The binder covers a largely helical face of the target, a phospholipase C/D domain-containing protein from Pseudomonas leptonychotis. Two target helices and the neighbouring loops present aromatic and aliphatic side chains mixed with charged ones. The binder is a 67-residue minibinder with three helices. All structures and binding outcomes here are computed, not measured.

Target sequence: MRSNSNGKLSSNEETYNELMLWIENTYKVAIGDIPINTTRKETYFDKYFGNVGCGINSKESGTKECQVVDVFDMKRKYRSLPDGETAIQYIAAGSIAHIIQDSFSASHVKRVGGIGDIVEFYQYLGEDEHCRSDAALSKNKKSIDAAKVATAKFLSLIKHKKEWARAKPELESIFKMDSNAKVASSP

Starting binder: MSDKYYYYALILMYITYSELDDKKIEIAKEFIKDFIYGDDEDVDLSKEEVKEILKDLAKEFKEYLDD

This is the structural model for those sequences.
Amino acid sequence: MRSNSNGKLSSNEETYNELMLWIENTYKVAIGDIPINTTRKETYFDKYFGNVGCGINSKESGTKECQVVDVFDMKRKYRSLPDGETAIQYIAAGSIAHIIQDSFSASHVKRVGGIGDIVEFYQYLGEDEHCRSDAALSKNKKSIDAAKVATAKFLSLIKHKKEWARAKPELESIFKMDSNAKVASSP
Amino acid sequence: MSDKYYYYALILMYITYSELDDKKIEIAKEFIKDFIYGDDEDVDLSKEEVKEILKDLAKEFKEYLDD
């Protein structure tokens, strides 16, 4: 699928669908429904990672396959802590919190009125440029406040370990696409 | 530049688990080392220092973090 004007309609829906699949599986890691030692080939994460992020696990011939923990602890710093599983679950939750906050940054996402439903994902506008756009979020108080409200709602789900079926509608609400985003629009 | 999502993981930890036991303090120390100090593994933070850093980081979310 092409990004930009010639593929914009498909790009938005595909981006949303991929985003929500990532969030679902990462949320399940965060609350312990997907154990961190699960073989990655048995999970959604195999689709995007294959053997990436675990390349040196092969200490000896016939070594273990990649695990879910290898997605979230690539530097192998957290899994060996006294409560390493909790640390990995926190990292997974933090990944989602980061996505929520980026979705209120004008350099990543266009929202109705800046804080409403999503009109467009700006993946074309550059990863490097948007890495510096944290200052743009800090310059817009309404976007900062909306990001904090959405993050707090998400953290409540994590705090109470709400099962995915109950968490899903709340996360879908945070990333709700405007009806015009689902229909083709000119650039 | 530090990764913003690890910064938010520290806030999540403070808010989600209001009482930090010794194991969670060790988790917080590693997050703080990664986000604030980079690769300096020689940073030695007391339990009280960790709690103060987390409290300061969480200030901006305090009014939004109910129940």

Each trial alters the parent, the best design so far, which at first is the starting binder. Changes always refer to binder residues.

Problem 1. In the binder's second helix, F31 packs against target Y78, Y90 and I91, while D34 forms a salt bridge with target K77 and a hydrogen bond with Y78. Do F31E and D34E leave predicted binding better or worse?

Solution. Far worse, and the parent stays. The variant has no reliable bound structure. D34E keeps its charge, so the likelier culprit is F31E, which puts a carboxylate in a hydrophobic patch, though neither is tested alone.

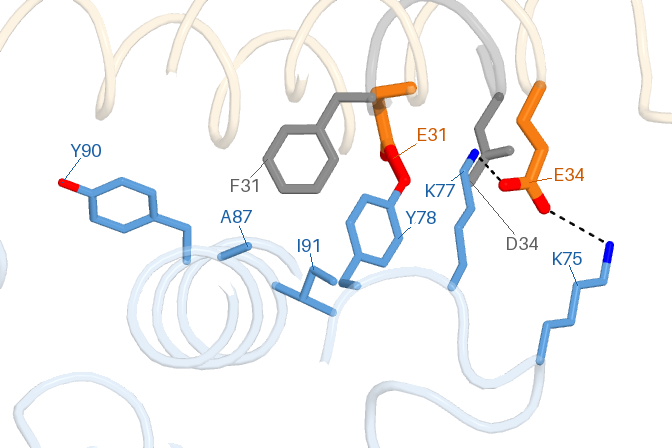
F31E and D34E near target K77, Y78, Y90 and I91, with old side chains gray, new ones orange and target residues blue. The close-ups each come from a single predicted structure, whose polar contacts are dashed; the text goes by what most predictions agree on, which may be fewer bonds.

Problem 2. Y8, in the first helix, touches target H98 and Q101. E30, in the second, touches target L81 and Y78, with a backbone hydrogen bond to the latter. If we introduce Y8D and E30Y, does predicted binding go down?

Solution. No, it holds about steady, and the parent is kept. D8 meets target A97 and hydrogen-bonds to Q101, while Y30 touches only L81. Gains and losses may roughly cancel.

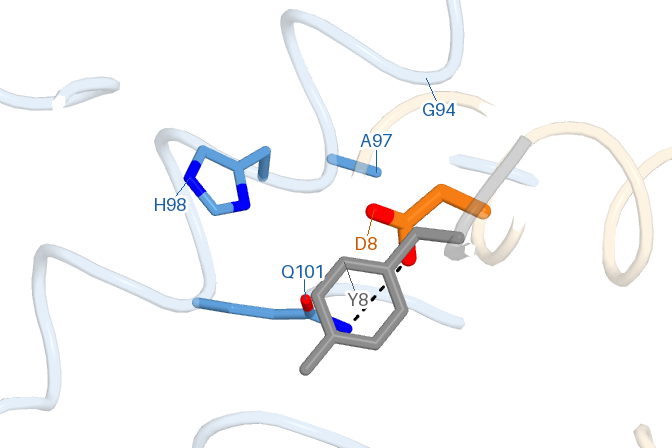
Y8D beside target A97, H98 and Q101.

Problem 3. In the first helix, Y6 rests on target I91, and L12 on target L155 and I158. What is the predicted effect of Y6M and L12A on binding?

Solution. Positive, and both changes carry forward. M6 lies against target Y78, while A12 only grazes Y90 and L155. Binder Y8 gains target T151, I15 reaches target K159, and T16 hydrogen-bonds to target Y90. Smaller side chains may let this helix settle more closely.

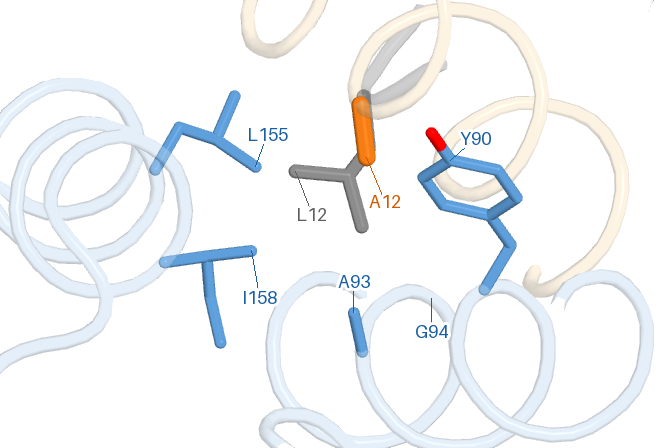
L12A among target Y90, L155 and I158.

Problem 4. E30 packs against target Y78 and L81, and E60, in the third helix, forms a salt bridge with target K148. Before we order E30D with E60Q, is the pair expected to hurt binding?

Solution. Yes, predicted binding suffers badly, and the parent stays. The shorter D30 keeps target Y78 but loses L81, and the neutral Q60 hardly reaches K148. Binder Y8 and I15 also lose their new contacts, so the cost may be spread across the interface.

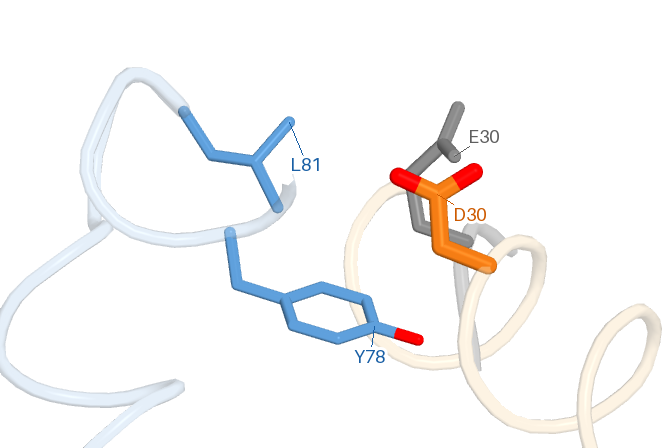
E30D beside target Y78 and L81.

Problem 5. M6 touches target Y78, and F31 sits among target Y78, A87, Y90 and I91. Is predicted binding gained or reduced with M6Y and F31L?

Solution. Reduced, so neither is kept. The restored Y6 merely brushes target Q101, and L31 keeps only Y78 and I91. Binder Y8 and T16 lose their hydrogen bonds to the target. Leucine probably fills less of the patch than phenylalanine, although the reversion at 6 may share the blame.

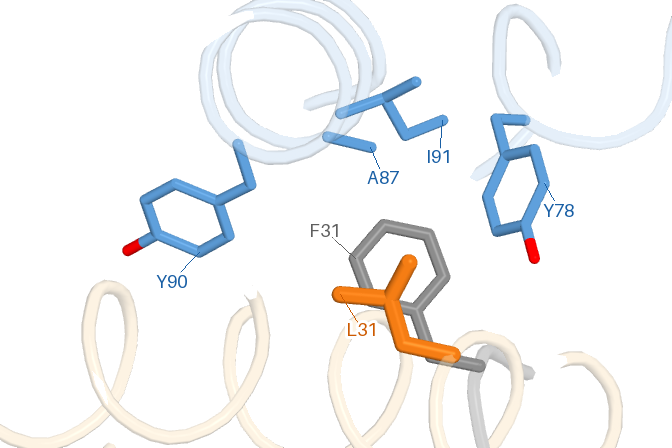
F31L among target Y78, A87, Y90 and I91.

Problem 6. K4, early in the first helix, lies against target H98, and F31 occupies its hydrophobic patch. Would a variant with K4F and F31I be expected to outcompete the parent for the target?

Solution. No, it would plausibly lose, and the parent stays. F4 finds no lasting contact, and I31 touches only target Y78. A short, branched side chain seems unable to span the patch, but the lost H98 contact could matter too.

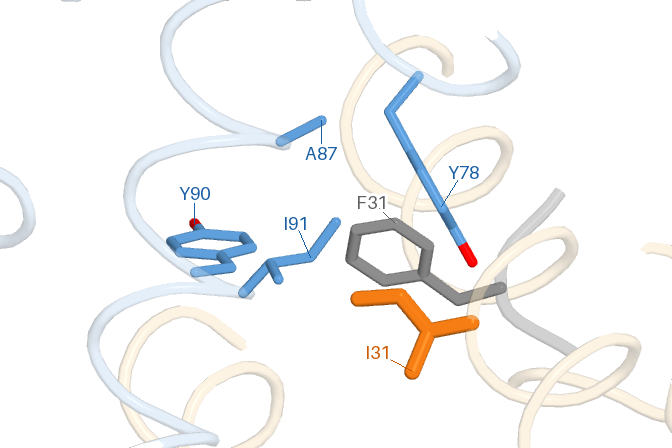
F31I with target Y78, A87, Y90 and I91.

Problem 7. I15, in the first helix, packs against target L155 and K159, and E60 pairs with target K148. Do I15W and E60R leave predicted binding better or worse?

Solution. Far worse, and both are dropped. W15 keeps only target L155, R60 makes no lasting contact, and binder T16 loses its hydrogen bond to target Y90. Arginine may be repelled by K148, and tryptophan may be too bulky for its site.

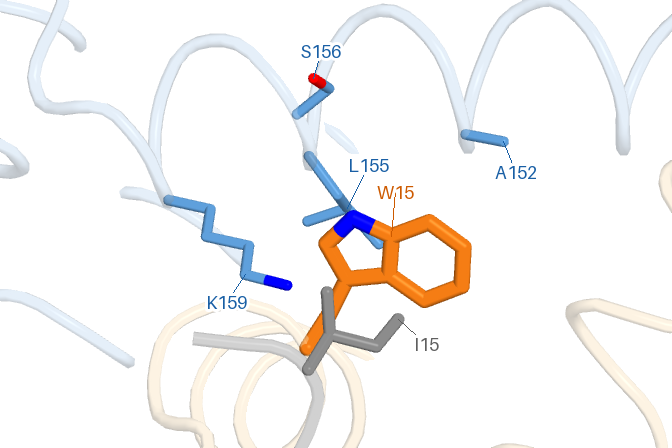
I15W beside target L155 and K159.

Problem 8. M13, in the first helix, rests on target Y90, and L65, just past the third, on target A152. If we introduce M13W and L65F, does predicted binding go down?

Solution. Yes, it drops, and the parent stays. F65 adds target L155 to A152, but W13 has no stable contact. The binder shifts, with K4 leaving target H98 and Y8 leaving target G94 and A97. The larger rings may not fit the original seating.

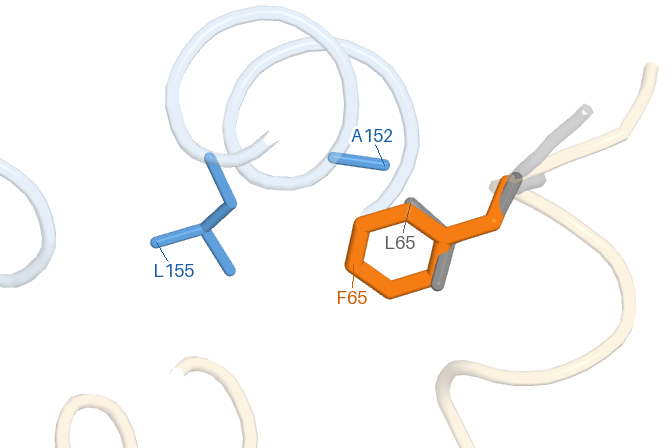
L65F beside target A152 and L155.

Problem 9. A12 grazes target Y90 and L155. T16, further along that helix, hydrogen-bonds to Y90, and D34 engages target K77 and Y78. What is the predicted effect of A12V, T16N and D34N?

Solution. Positive, and this variant becomes the parent. V12 packs against target Y90 and A93, and binder I27 gains contact with Y90. N16 only skims target Y90 and K159, while N34 keeps the Y78 hydrogen bond without the salt bridge. Valine's modest extra bulk may fill a gap and outweigh the polar losses, but no change is isolated.

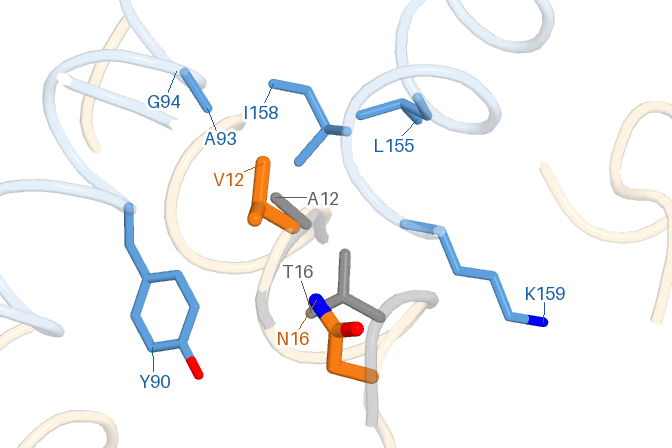
A12V and T16N near target Y90, A93, L155 and K159.

Problem 10. I27, in the second helix, nestles among target L81, D83, T86, A87 and Y90. The terminal D67 forms a salt bridge with target K159. Before we order I27Q with D67A, is the pair expected to hurt binding?

Solution. Yes, predicted binding suffers greatly, and the parent stays. Q27 hydrogen-bonds to the backbone of target P82 and D83 but packs only against A87, and A67 scarcely meets K159. Binder K24 loses its salt bridge to target D83. The new hydrogen bonds probably cannot repay the lost packing and charge pairs.

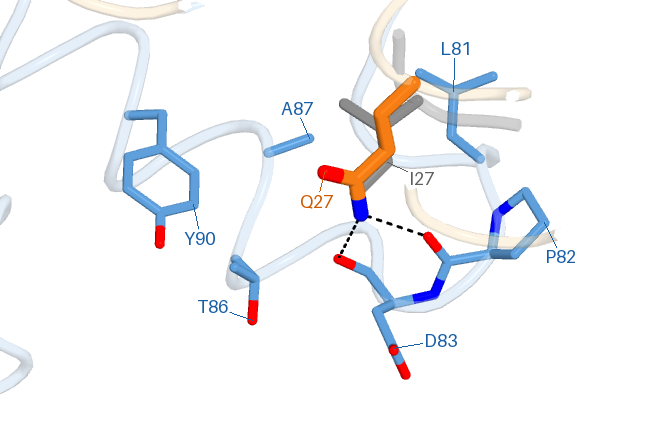
I27Q among target L81, P82, D83, A87 and Y90.

Problem 11. M13 touches target Y90. In the second helix, K23 touches target P82 and D83, and E30 touches target Y78 and L81. Is predicted binding gained or reduced with M13E, K23Q and E30P?

Solution. Sharply reduced, and none is kept. No convincing complex emerges, so there are no contacts to interpret. Proline could disrupt the second helix, and a charge at 13 may be poorly suited to lying against Y90.

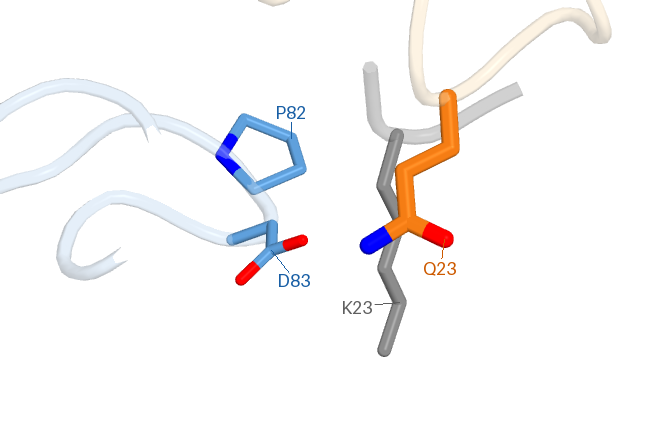
K23Q beside target P82 and D83.

Problem 12. F31 contacts target Y78, A87, Y90 and I91, and D67 pairs with target K159. Would a variant with F31Y and D67Y be expected to outcompete the parent?

Solution. No, it would plausibly lose by a wide margin, so the parent stays. Y31 keeps most of the packing and hydrogen-bonds to the backbone of target A87, but binder I27 loses target Y90. Y67 only brushes target V149. The added hydroxyl may crowd the patch, or the lost salt bridge may be responsible.

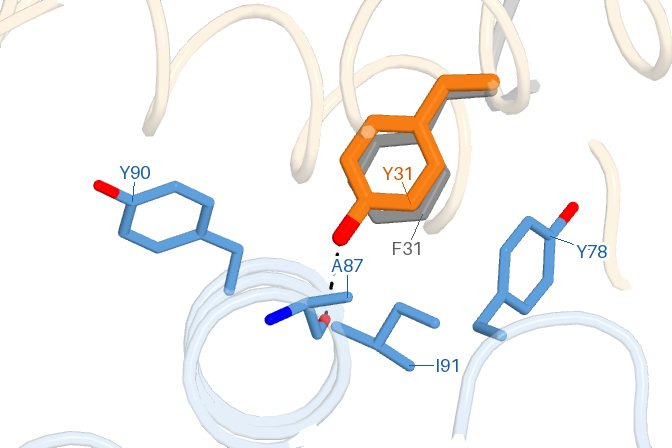
F31Y among target Y78, A87, Y90 and I91.

Problem 13. E30 lies against target Y78 and L81, while D66, in the binder's tail, barely reaches target S156. Do E30F and D66E leave predicted binding better or worse?

Solution. Worse, and both are dropped. F30 adds target K77 to its contacts, E66 grazes target K159, and binder N34 moves its hydrogen bond from target Y78 to K77. These contacts do not clearly explain the decline.

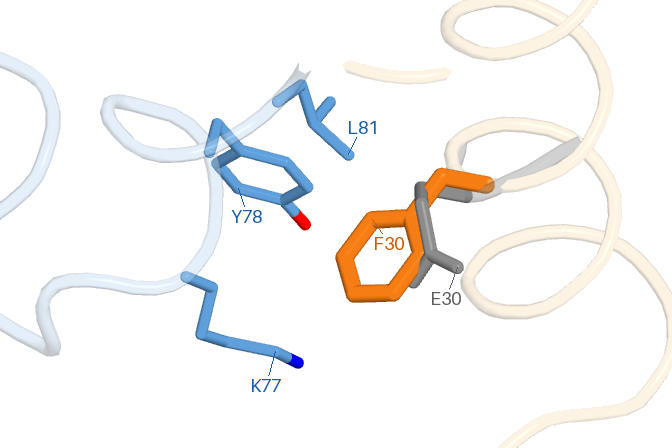
E30F beside target K77, Y78 and L81.

Problem 14. D3, near the N-terminus, has no lasting target contact. In the second helix, K24 forms a salt bridge with target D83, and N34 hydrogen-bonds to target Y78. If we introduce D3H, K24Y and N34I, does predicted binding go down?

Solution. Yes, it drops steeply, and the parent stays. The binder's placement becomes uncertain. Losing polar interactions at both ends of the second helix is a possible cause, but the changes cannot be separated.

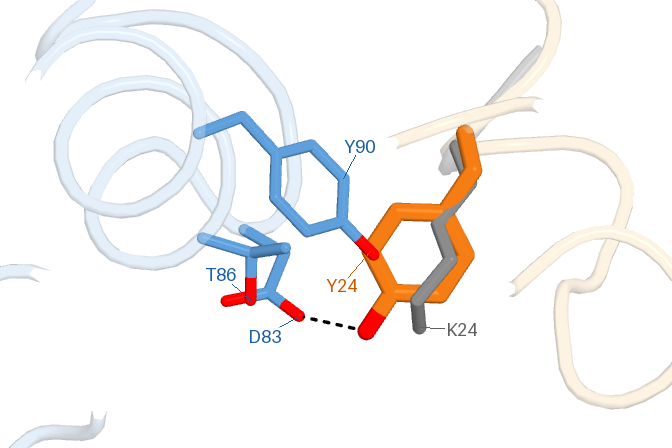
K24Y near target D83, T86 and Y90.

Problem 15. I27 sits among target L81, D83, T86, A87 and Y90, and E60 pairs with target K148. What is the predicted effect of I27F and E60Y?

Solution. Negative, strongly so, and neither is kept. F27 touches the same residues, but binder F31 loses target Y90, and binder D21 comes close to the like-charged target D83. Y60 hardly touches K148. The ring at 27 may displace its neighbours, with the change at 60 possibly adding to the cost.

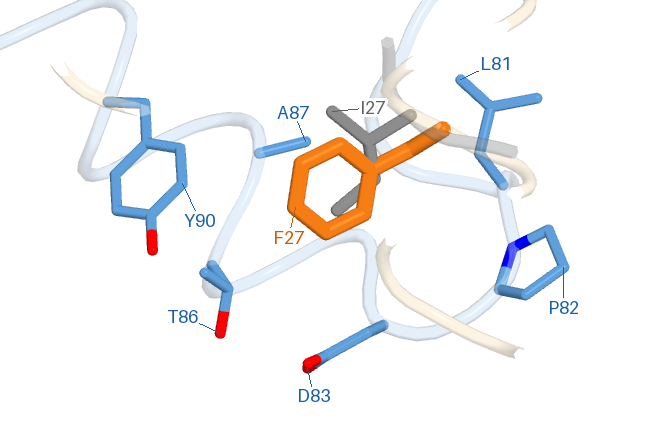
I27F among target L81, D83, T86, A87 and Y90.

Problem 16. I15 packs against target L155 and K159, and N34 hydrogen-bonds to target Y78. Before we order I15Q with N34K, is the pair expected to hurt binding?

Solution. No, it is predicted to help, and both changes carry forward. Q15 keeps the packing and adds a hydrogen bond to the backbone of target L155, while K34 only grazes Y78. Binder F61 gains target A152 and L155, and M1 reaches target D128, although I27 loses target L81 and E60 its salt bridge. Glutamine may suit this site by offering both a carbon chain and a polar tip, but K34 could also contribute.

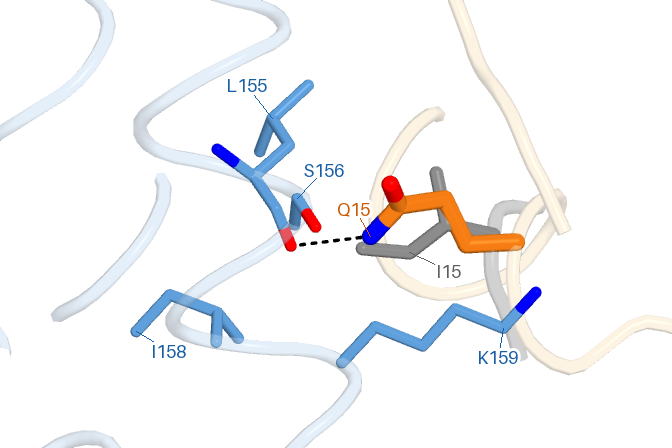
I15Q beside target L155 and K159.

Problem 17. Q15 engages target L155 and K159, and D40, in a loop, has no lasting target contact. F61, in the third helix, packs against target K148, T151, A152 and L155. Is predicted binding gained or reduced with Q15R, D40Y and F61S?

Solution. Greatly reduced, and the parent stays. No dependable bound arrangement is found. Serine probably leaves a hollow where the ring sat, and arginine at 15 may be repelled by target K159.

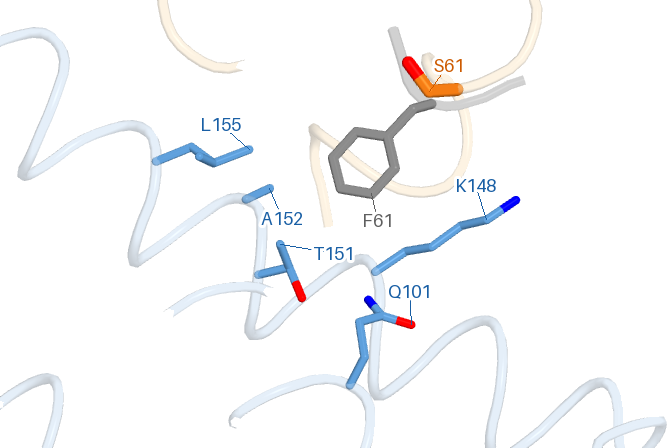
F61S, laid onto the parent's pose, with target K148, T151, A152 and L155.

The best design is the one from trial 16. It carries Y6M, L12V, I15Q, T16N and D34K, has a confidently modelled interface, and is predicted to bind far better than the start.

Final binder: MSDKYMYYALIVMYQNYSELDDKKIEIAKEFIKKFIYGDDEDVDLSKEEVKEILKDLAKEFKEYLDD

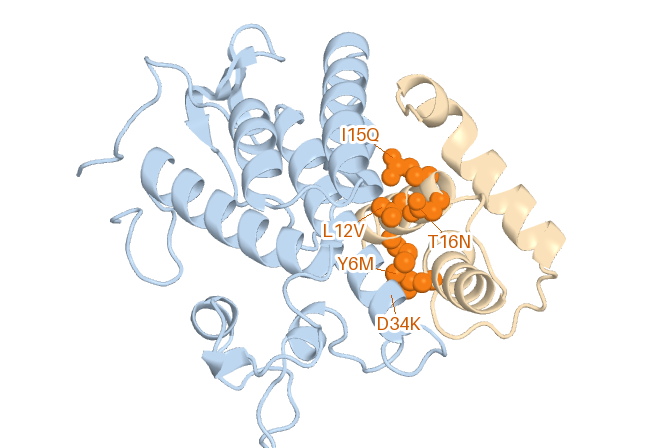
The final complex, with the target pale blue, the binder pale orange and side chains that differ from the start as orange spheres.

Since every trial combines changes, the preferences at single positions are inferences. The predictions favor a snug hydrophobic centre around target Y78, A87, Y90 and I91. Binder F31 and I27 carry it, supported by methionines at 6 and 13 and a compact valine at 12. On the other target helix, they favor F61 against K148, T151, A152 and L155, with Y64 and L65 alongside, and a glutamine at 15 that both packs and hydrogen-bonds.

At the rim, the predictions favor keeping K4 against target H98, K23 and K24 near target D83, E30 over target Y78 and L81, and acidic residues at 60 and 67 near target K148 and K159. Not every salt bridge appears necessary, since those of D34 and E60 disappear in designs predicted to improve. The things to avoid are charge or polarity in the hydrophobic centre, smaller side chains at 31 and 61, bulky rings at 13, 15 and 27, arginine facing the target's lysines, and proline within the second helix.